Mutating a helical minibinder against ribosome-binding factor A

The starting design is an 88-residue minibinder that lays its first and third helices against ribosome-binding factor A from an unclassified Parcubacteria group bacterium. All structures and outcomes here are computed, not measured.

Target sequence: MSNVPSYLSFEPTAQPSHRKERVAHAVKEALVTILQKESVLESAAMMTITKVVVSDDYQWADMWVSVYPFSHTDEVIEELQSQIMFLQKELNKKVPMRHTPKLRFHADTTSHDKEAASKKIAELIEGDESA

Starting binder: SKEERKENKKILQKMKITAVIFYLKLDKAAEQGDLKGLKDFRKEFKKQAKEIKKKYKDNKFIQKKIKKHLKDIEEHYKSALKAYKERQ

A model of the two together, with the target as the first chain:
């Protein structure tokens, strides 16, 4: 055996940076599901979670959100914030960690989400073509 | 009731998809220099909104949301028209 067996090293196989990325990925996937299933947003806009960053101490998950039309960005962020306790509760159910990171939402003003919205709408129309 | 909330969410989701479709139509018309298309899409949305108002006349939640969507579409129309004029 060229490497020390894991039970001898007592070292986890994942580095801290890999764990942060795995937590961020899990949070993102869970939140996407929650937002779709619960129809949380009442605003007539499309939103995309473009980036999730988990803090080094895992206390915070910073979520960047891109909105189409862009003019609805503040409204969408405010709506997400107004429901933060509900979203946090649902996240805690889906990502059962000892201390699930607390959500913070930020506007992502660098994305051109018109194309993403167009693509998603086209997919929905095509799926409903027989109706 | 929970059933009412669930039904309202379904109706609202369809309304939101429709509104986004019209945002895209307005933007495309403006990008293509199709001023008649801009005006026609705005008018078409208002017609569809009128149908929603009639169909759900006793639903205060939907009435509030369609009024909001009408305001939002009007603001988007004005923004799309302004963006087109600035490109000319």
């Amino acid at each position: 055996m060229s490497n020390v067996p894991s039970y001898l090293s007592f070292e986890p196989t994942a580095q801290p940076s890999h764990r942060k990325e795995r937590v961020a990925h899990a949070v993102k996937e869970a939140l996407v599901t929650i937002l779709q299933k619960e129809s949380v947003l009442e605003s007539a806009a499309m939103m995309t979670i473009t980036k999730v960053v988990v803090s080094d101490d895992y206390q915070w998950a910073d979520m960047w959100v891109s909105v189409y039309p862009f003019s609805h960005t503040d409204e969408v962020i405010e709506e997400l914030q107004s429901q933060i306790m509900f979203l946090q509760k649902e996240l805690n159910k889906k990502v059962p960690m000892r201390h699930t990171p607390k959500l913070r939402f930020h506007a992502d003003t660098t994305s051109h989400d018109k194309e993403a919205a167009s693509k998603k709408i086209a997919e929905l129309i095509e799926g409903d073509e027989s109706a | 009731s929970k059933e009412e909330r669930k039904e309202n969410k379904k109706i609202l989701q369809k309304m939101k998809i429709t509104a986004v479709i019209f945002y895209l139509k307005l933007d495309k018309a403006a990008e293509q220099g199709d001023l008649k298309g801009l005006k026609d899409f705005r008018k078409e949305f208002k017609k569809q909104a009128k149908e929603i108002k009639k169909k759900y006349k006793d639903n205060k939640f939907i009435q509030k949301k369609i009024k909001k969507h009408l305001k939002d579409i009007e603001e988007h129309y004005k923004s799309a028209l302004k963006a087109y004029k600035e490109r000319q």

On binder helix 1, Val20, Tyr23 and Leu24 gather around the target's Tyr68. Helix 3 meets the target loop carrying Glu42 and Ala44 and reaches across to its His72 and Glu75.

Q: Is predicted binding tighter, looser or the same with V20I/K68L?

A: About the same, so neither mutation is kept. Ile20 adds contact with target Ala44, while Leu68 on helix 3 gives up a salt bridge to target Glu75. The effects may cancel, or both may be small.

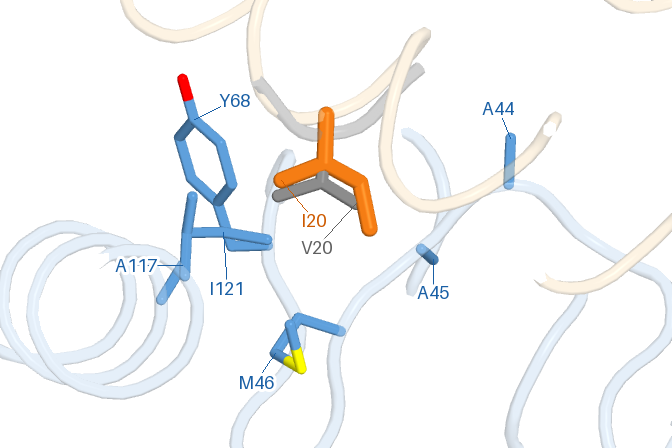
V20I near target Ala44, Met46 and Tyr68, with the old side chain gray, the new one orange and target residues blue. In every panel, a dashed line is a polar contact in that particular model; only those that persist from model to model count as bonds in the text.

Q: Does L12Q/F61K make a better or a worse binder?

A: A worse one, by prediction, with no reliable placement on the target. Leu12 rested against target Glu42 and Phe61 grazed it, so polar replacements may remove useful nonpolar cover.

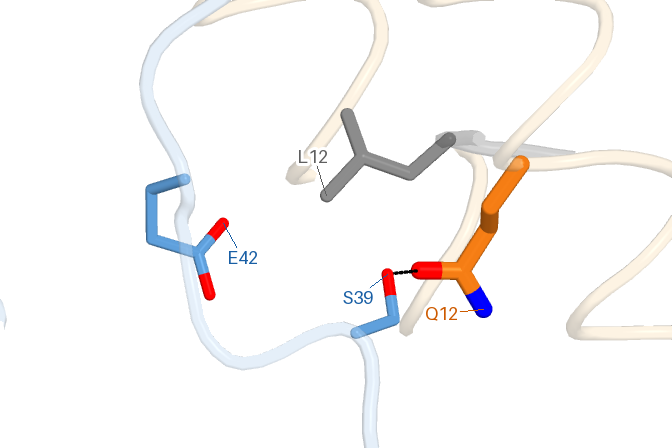
L12Q beside target Ser39 and Glu42.

Q: Could I21L/D27E give a tighter hold?

A: No, the modelled hold stays similar, and the starting design stands. Glu27 preserves aspartate's hydrogen bond to target Tyr68, while Leu21 only brushes target Ile121. Binder Tyr23 loses its hydrogen bonds, but binder His76 gains one to target His72.

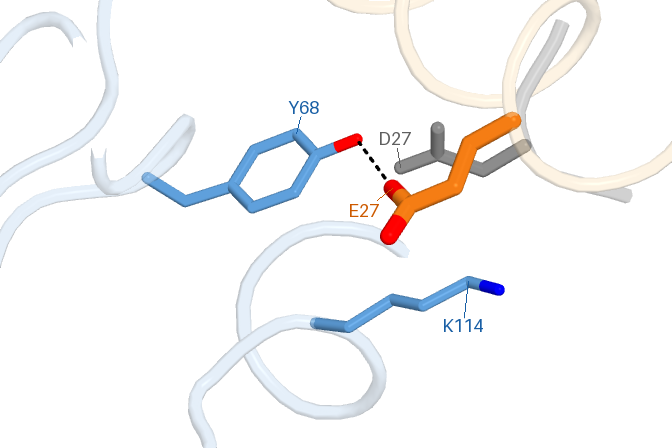
D27E with target Tyr68 and Lys114.

Q: How does K9L/D72Q alter recognition of the target?

A: Predicted recognition worsens. Leu9 settles against target Glu38 and Ser39, and Gln72 hydrogen-bonds to target Ser43, Ala44 and Glu75. Binder Leu12, Val20 and Tyr23 each lose an interaction, but given the gains, the contacts do not readily explain the decline.

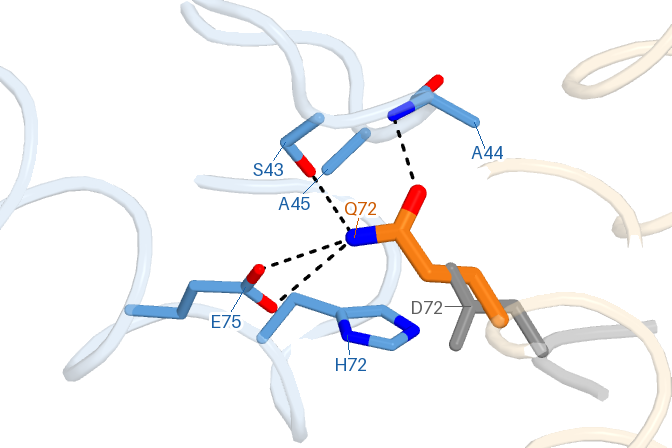
D72Q among target Ser43, Ala44, His72 and Glu75.

Q: Is the A19I/H69Y variant worse at binding than the best design so far?

A: No, it is predicted to be better, and both mutations carry forward. Ile19 rests on target Ala44, which alanine hardly reached. Tyr69 retains histidine's contact with Ala44 and adds a hydrogen bond to the backbone of target Glu42. Either may secure this loop, although binder Tyr23 lets go of it.

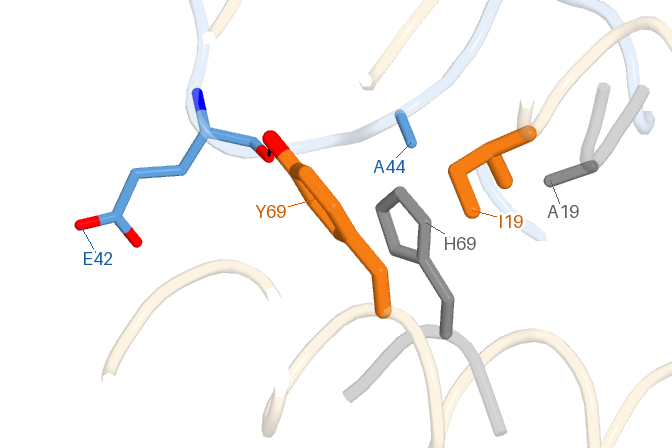
H69Y and A19I beside target Glu42 and Ala44.

Q: What is the verdict on I21M/Y23L: tighter, looser or the same?

A: Far looser in the prediction, with no dependable pose. Ile21 made only glancing contact, whereas Tyr23 lay against target Tyr68 and Pro69 and hydrogen-bonded to target His72. Losing that ring is the likelier cause.

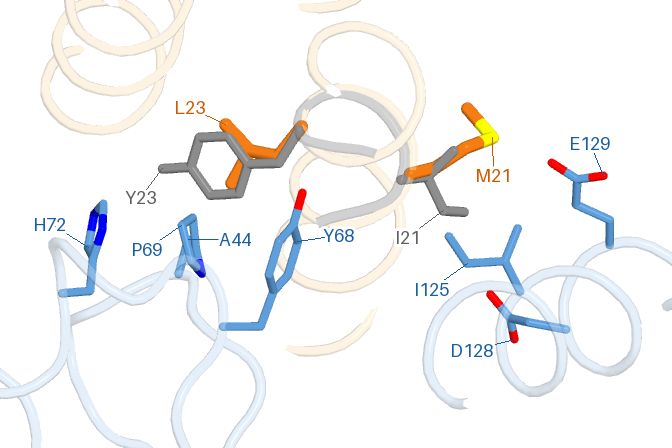
Y23L and I21M laid onto the earlier design's pose, near target Tyr68, Pro69, His72 and Ile125.

Q: Is the binder better or worse for K2E/Y23F?

A: Better, as computed, making this the best design so far. Phe23 lacks the hydroxyl for bonding to target His72 but nestles among the target's Ala44, Tyr68, Pro69 and His72, suggesting that a plain ring suits this spot. Binder Phe61 also closes on target Glu42. Position 2 has no lasting contact either way, though its contribution is not isolated.

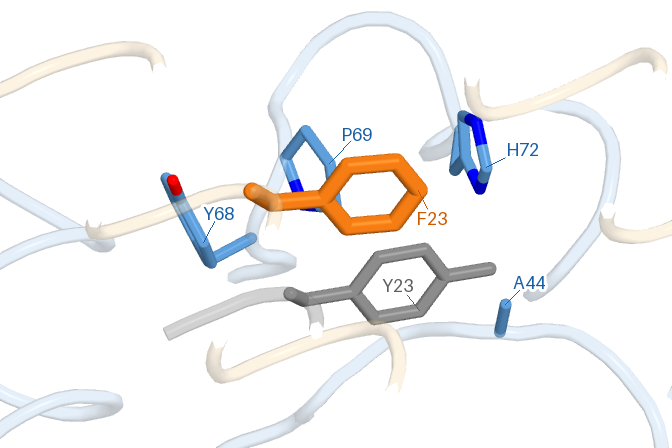
Y23F among target Ala44, Tyr68, Pro69 and His72.

Q: Might K16V/D72T tighten the hold?

A: No, the expected hold is far looser and the placement uncertain. Lys16 hydrogen-bonded to the backbone of target Leu41, which valine's side chain cannot do, and Asp72 touched target His72. Both replacements are also beta-branched, which may strain their helices.

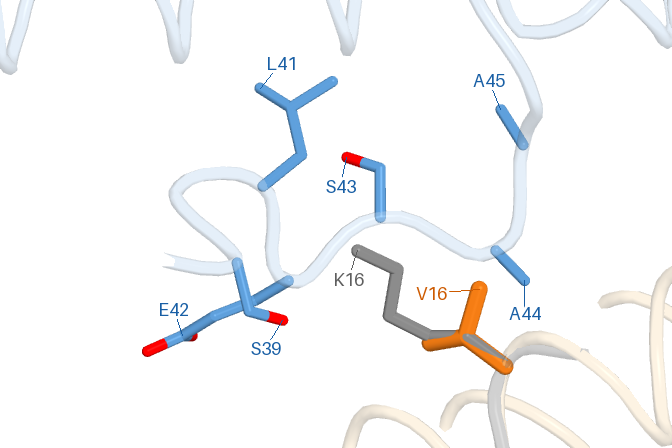
K16V laid onto the earlier design's pose, beside target Leu41 and Ser43.

Q: What does Q13M/K46L do to recognition?

A: It worsens in the model. Met13 loses glutamine's faint touch on target Ser39, and position 46, on helix 2, stays outside the interface. Binder Phe61 slips off target Glu42, but the contacts otherwise explain little.

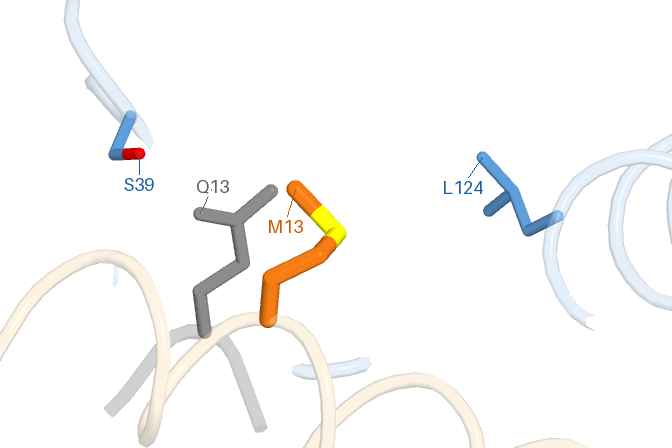
Q13M with target Ser39 and Leu124.

Q: Does Q13T/Y69I bind less well than the best design so far?

A: Yes, it is predicted to be far worse, with no settled pose. Gln13 was marginal to the interface, so suspicion falls on losing Tyr69's ring against target Ala44 and its bond to the target backbone.

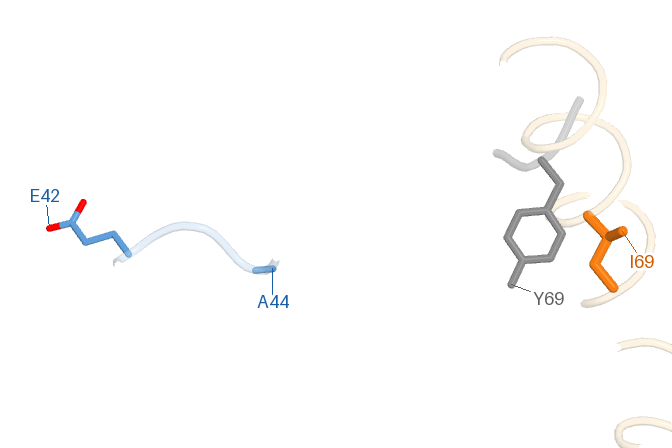
Y69I beside target Glu42 and Ala44.

Q: Tighter, looser or the same with L24Y/E31F?

A: Looser, by prediction. The bulkier Tyr24 trades packing against target Tyr68 and Lys114 for target Ile121, and Phe31 forfeits the salt bridge to Lys114. Binder Ile17 and Ile21 lose contacts too, hinting that helix 1 sits less snugly.

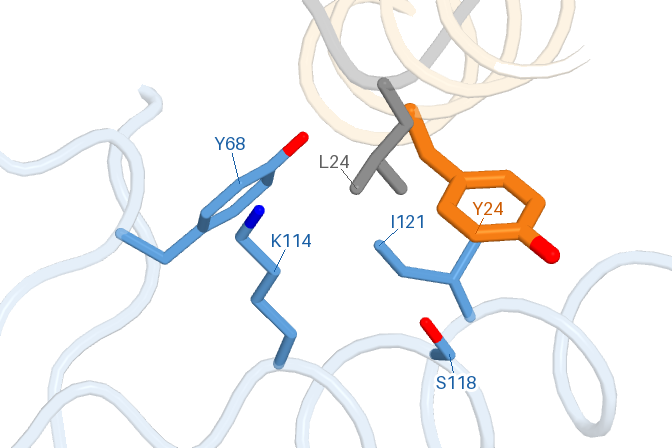
L24Y among target Tyr68, Lys114, Ser118 and Ile121.

Q: Would F23N/F61Y yield a better or a worse binder?

A: A worse one, as modelled. The small, polar Asn23 still meets target Tyr68 and Pro69 but no longer reaches the target's Ala44 or His72, probably underfilling the site. Tyr61 swaps packing against target Glu42 for a hydrogen bond.

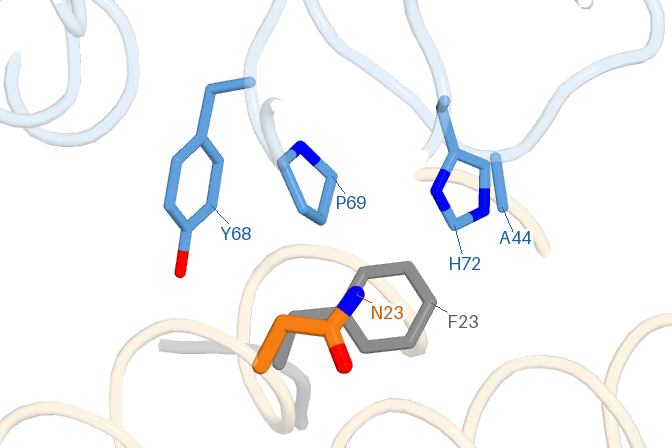
F23N with target Ala44, Tyr68, Pro69 and His72.

Q: Could F23N/Y69F strengthen the grip?

A: No, the computed grip is far looser, and no trustworthy pose emerges. Asn23 still allowed a pose in the previous variant, which points to Phe69 lacking the hydroxyl that bonds to target Glu42's backbone. The variants also differ at binder position 61, so this remains an inference.

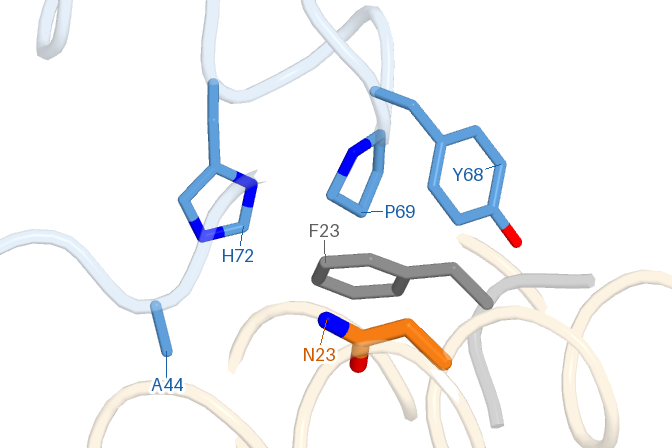
F23N near target Ala44, Tyr68, Pro69 and His72.

Q: How does recognition respond to K68F/D72P?

A: It is predicted to worsen greatly, leaving the binding mode unresolved. Phe68 cannot form lysine's salt bridge to target Glu75, and proline probably disrupts helix 3 where Asp72 met target His72.

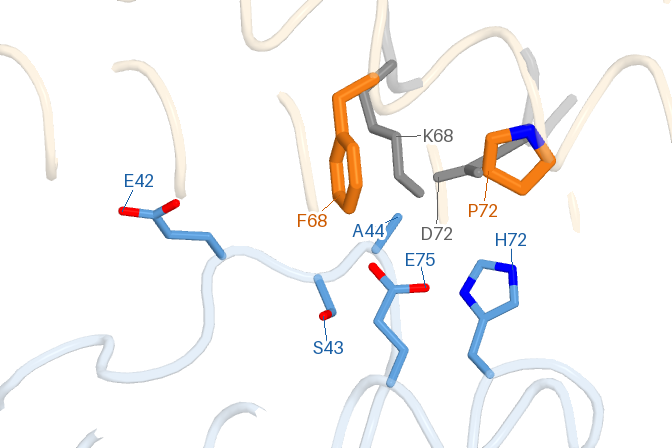
K68F and D72P laid onto the earlier design's pose, near target His72 and Glu75.

Q: Is K65I/E86A a weaker binder than the best design so far?

A: No, it is predicted to be stronger, and both mutations are kept. Ile65 stays against target Glu42, while the salt bridge passes from Lys65 to the binder's neighbouring Lys64. This may give Glu42 both nonpolar cover and a charge partner. Binder Lys9 also gains a hydrogen bond to the backbone of target Glu38. Position 86 remains clear of the target, though alanine may help its helix.

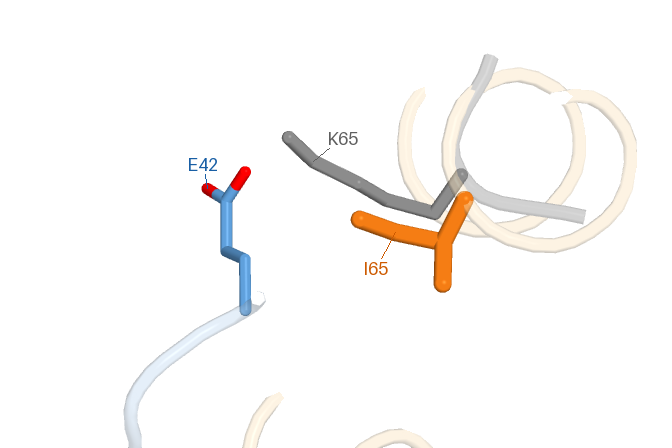
K65I beside target Glu42.

Q: Does Q13H/Y69V leave binding tighter, looser or the same?

A: Far looser by prediction, without a convincing pose. Gln13 only skimmed target Val40 and Leu124. Valine offers neither Tyr69's ring nor its hydroxyl, which is the more plausible cause.

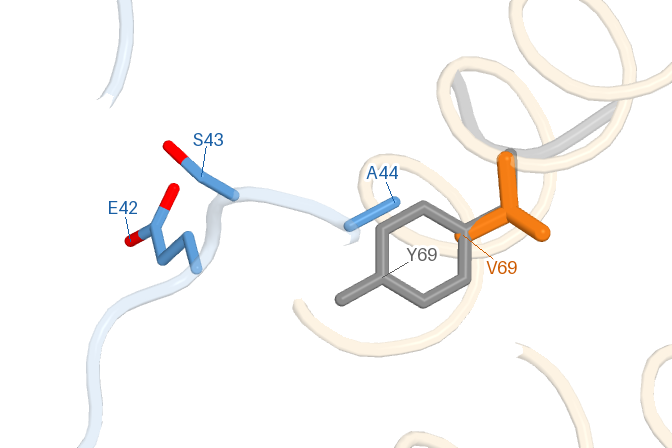
Y69V laid onto the earlier design's pose, beside target Glu42, Ser43 and Ala44.

The best design overall carries K2E/A19I/Y23F/K65I/H69Y/E86A. It is predicted to bind far better than the start, with a confidently modelled interface.

Final binder: SEEERKENKKILQKMKITIVIFFLKLDKAAEQGDLKGLKDFRKEFKKQAKEIKKKYKDNKFIQKIIKKYLKDIEEHYKSALKAYKARQ

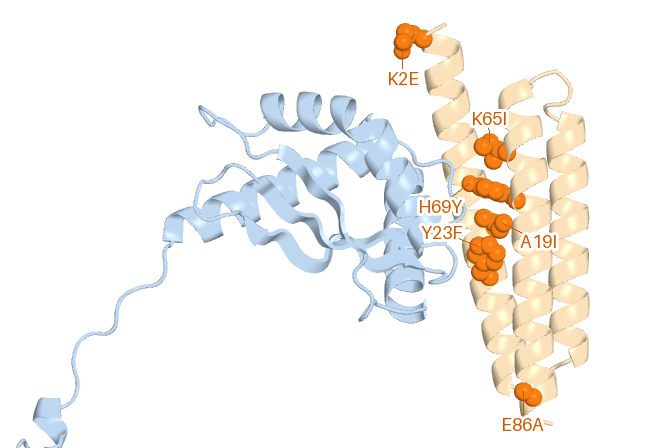
The final complex, with the target pale blue, the binder pale orange and the mutated side chains as orange spheres.

The predictions favor a nonpolar face on binder helix 1: Ile19 against target Ala44, and Ile17, Val20, Ile21 and Leu24 over the target's Met46, Tyr68, Ile121 and Leu124. Binder position 23 does best with an aromatic ring, phenylalanine in the top design. On helix 3 they favor Tyr69, which combines packing with a hydrogen bond to the target backbone, and Phe61 and Ile65 around target Glu42, with Lys64 supplying the countercharge. Polar anchors complete the interface: binder Lys16 to the backbone of target Leu41, Asp27 to target Tyr68, Glu31 to target Lys114 and Lys68 to target Glu75.

Because mutations come in pairs, blame on any one is tentative. Still, the predictions argue against binders that lose the ring at 23 or the tyrosine at 69, turn 12 and 61 polar, shorten Lys16, put aromatics at 24 and 31, or place proline within helix 3.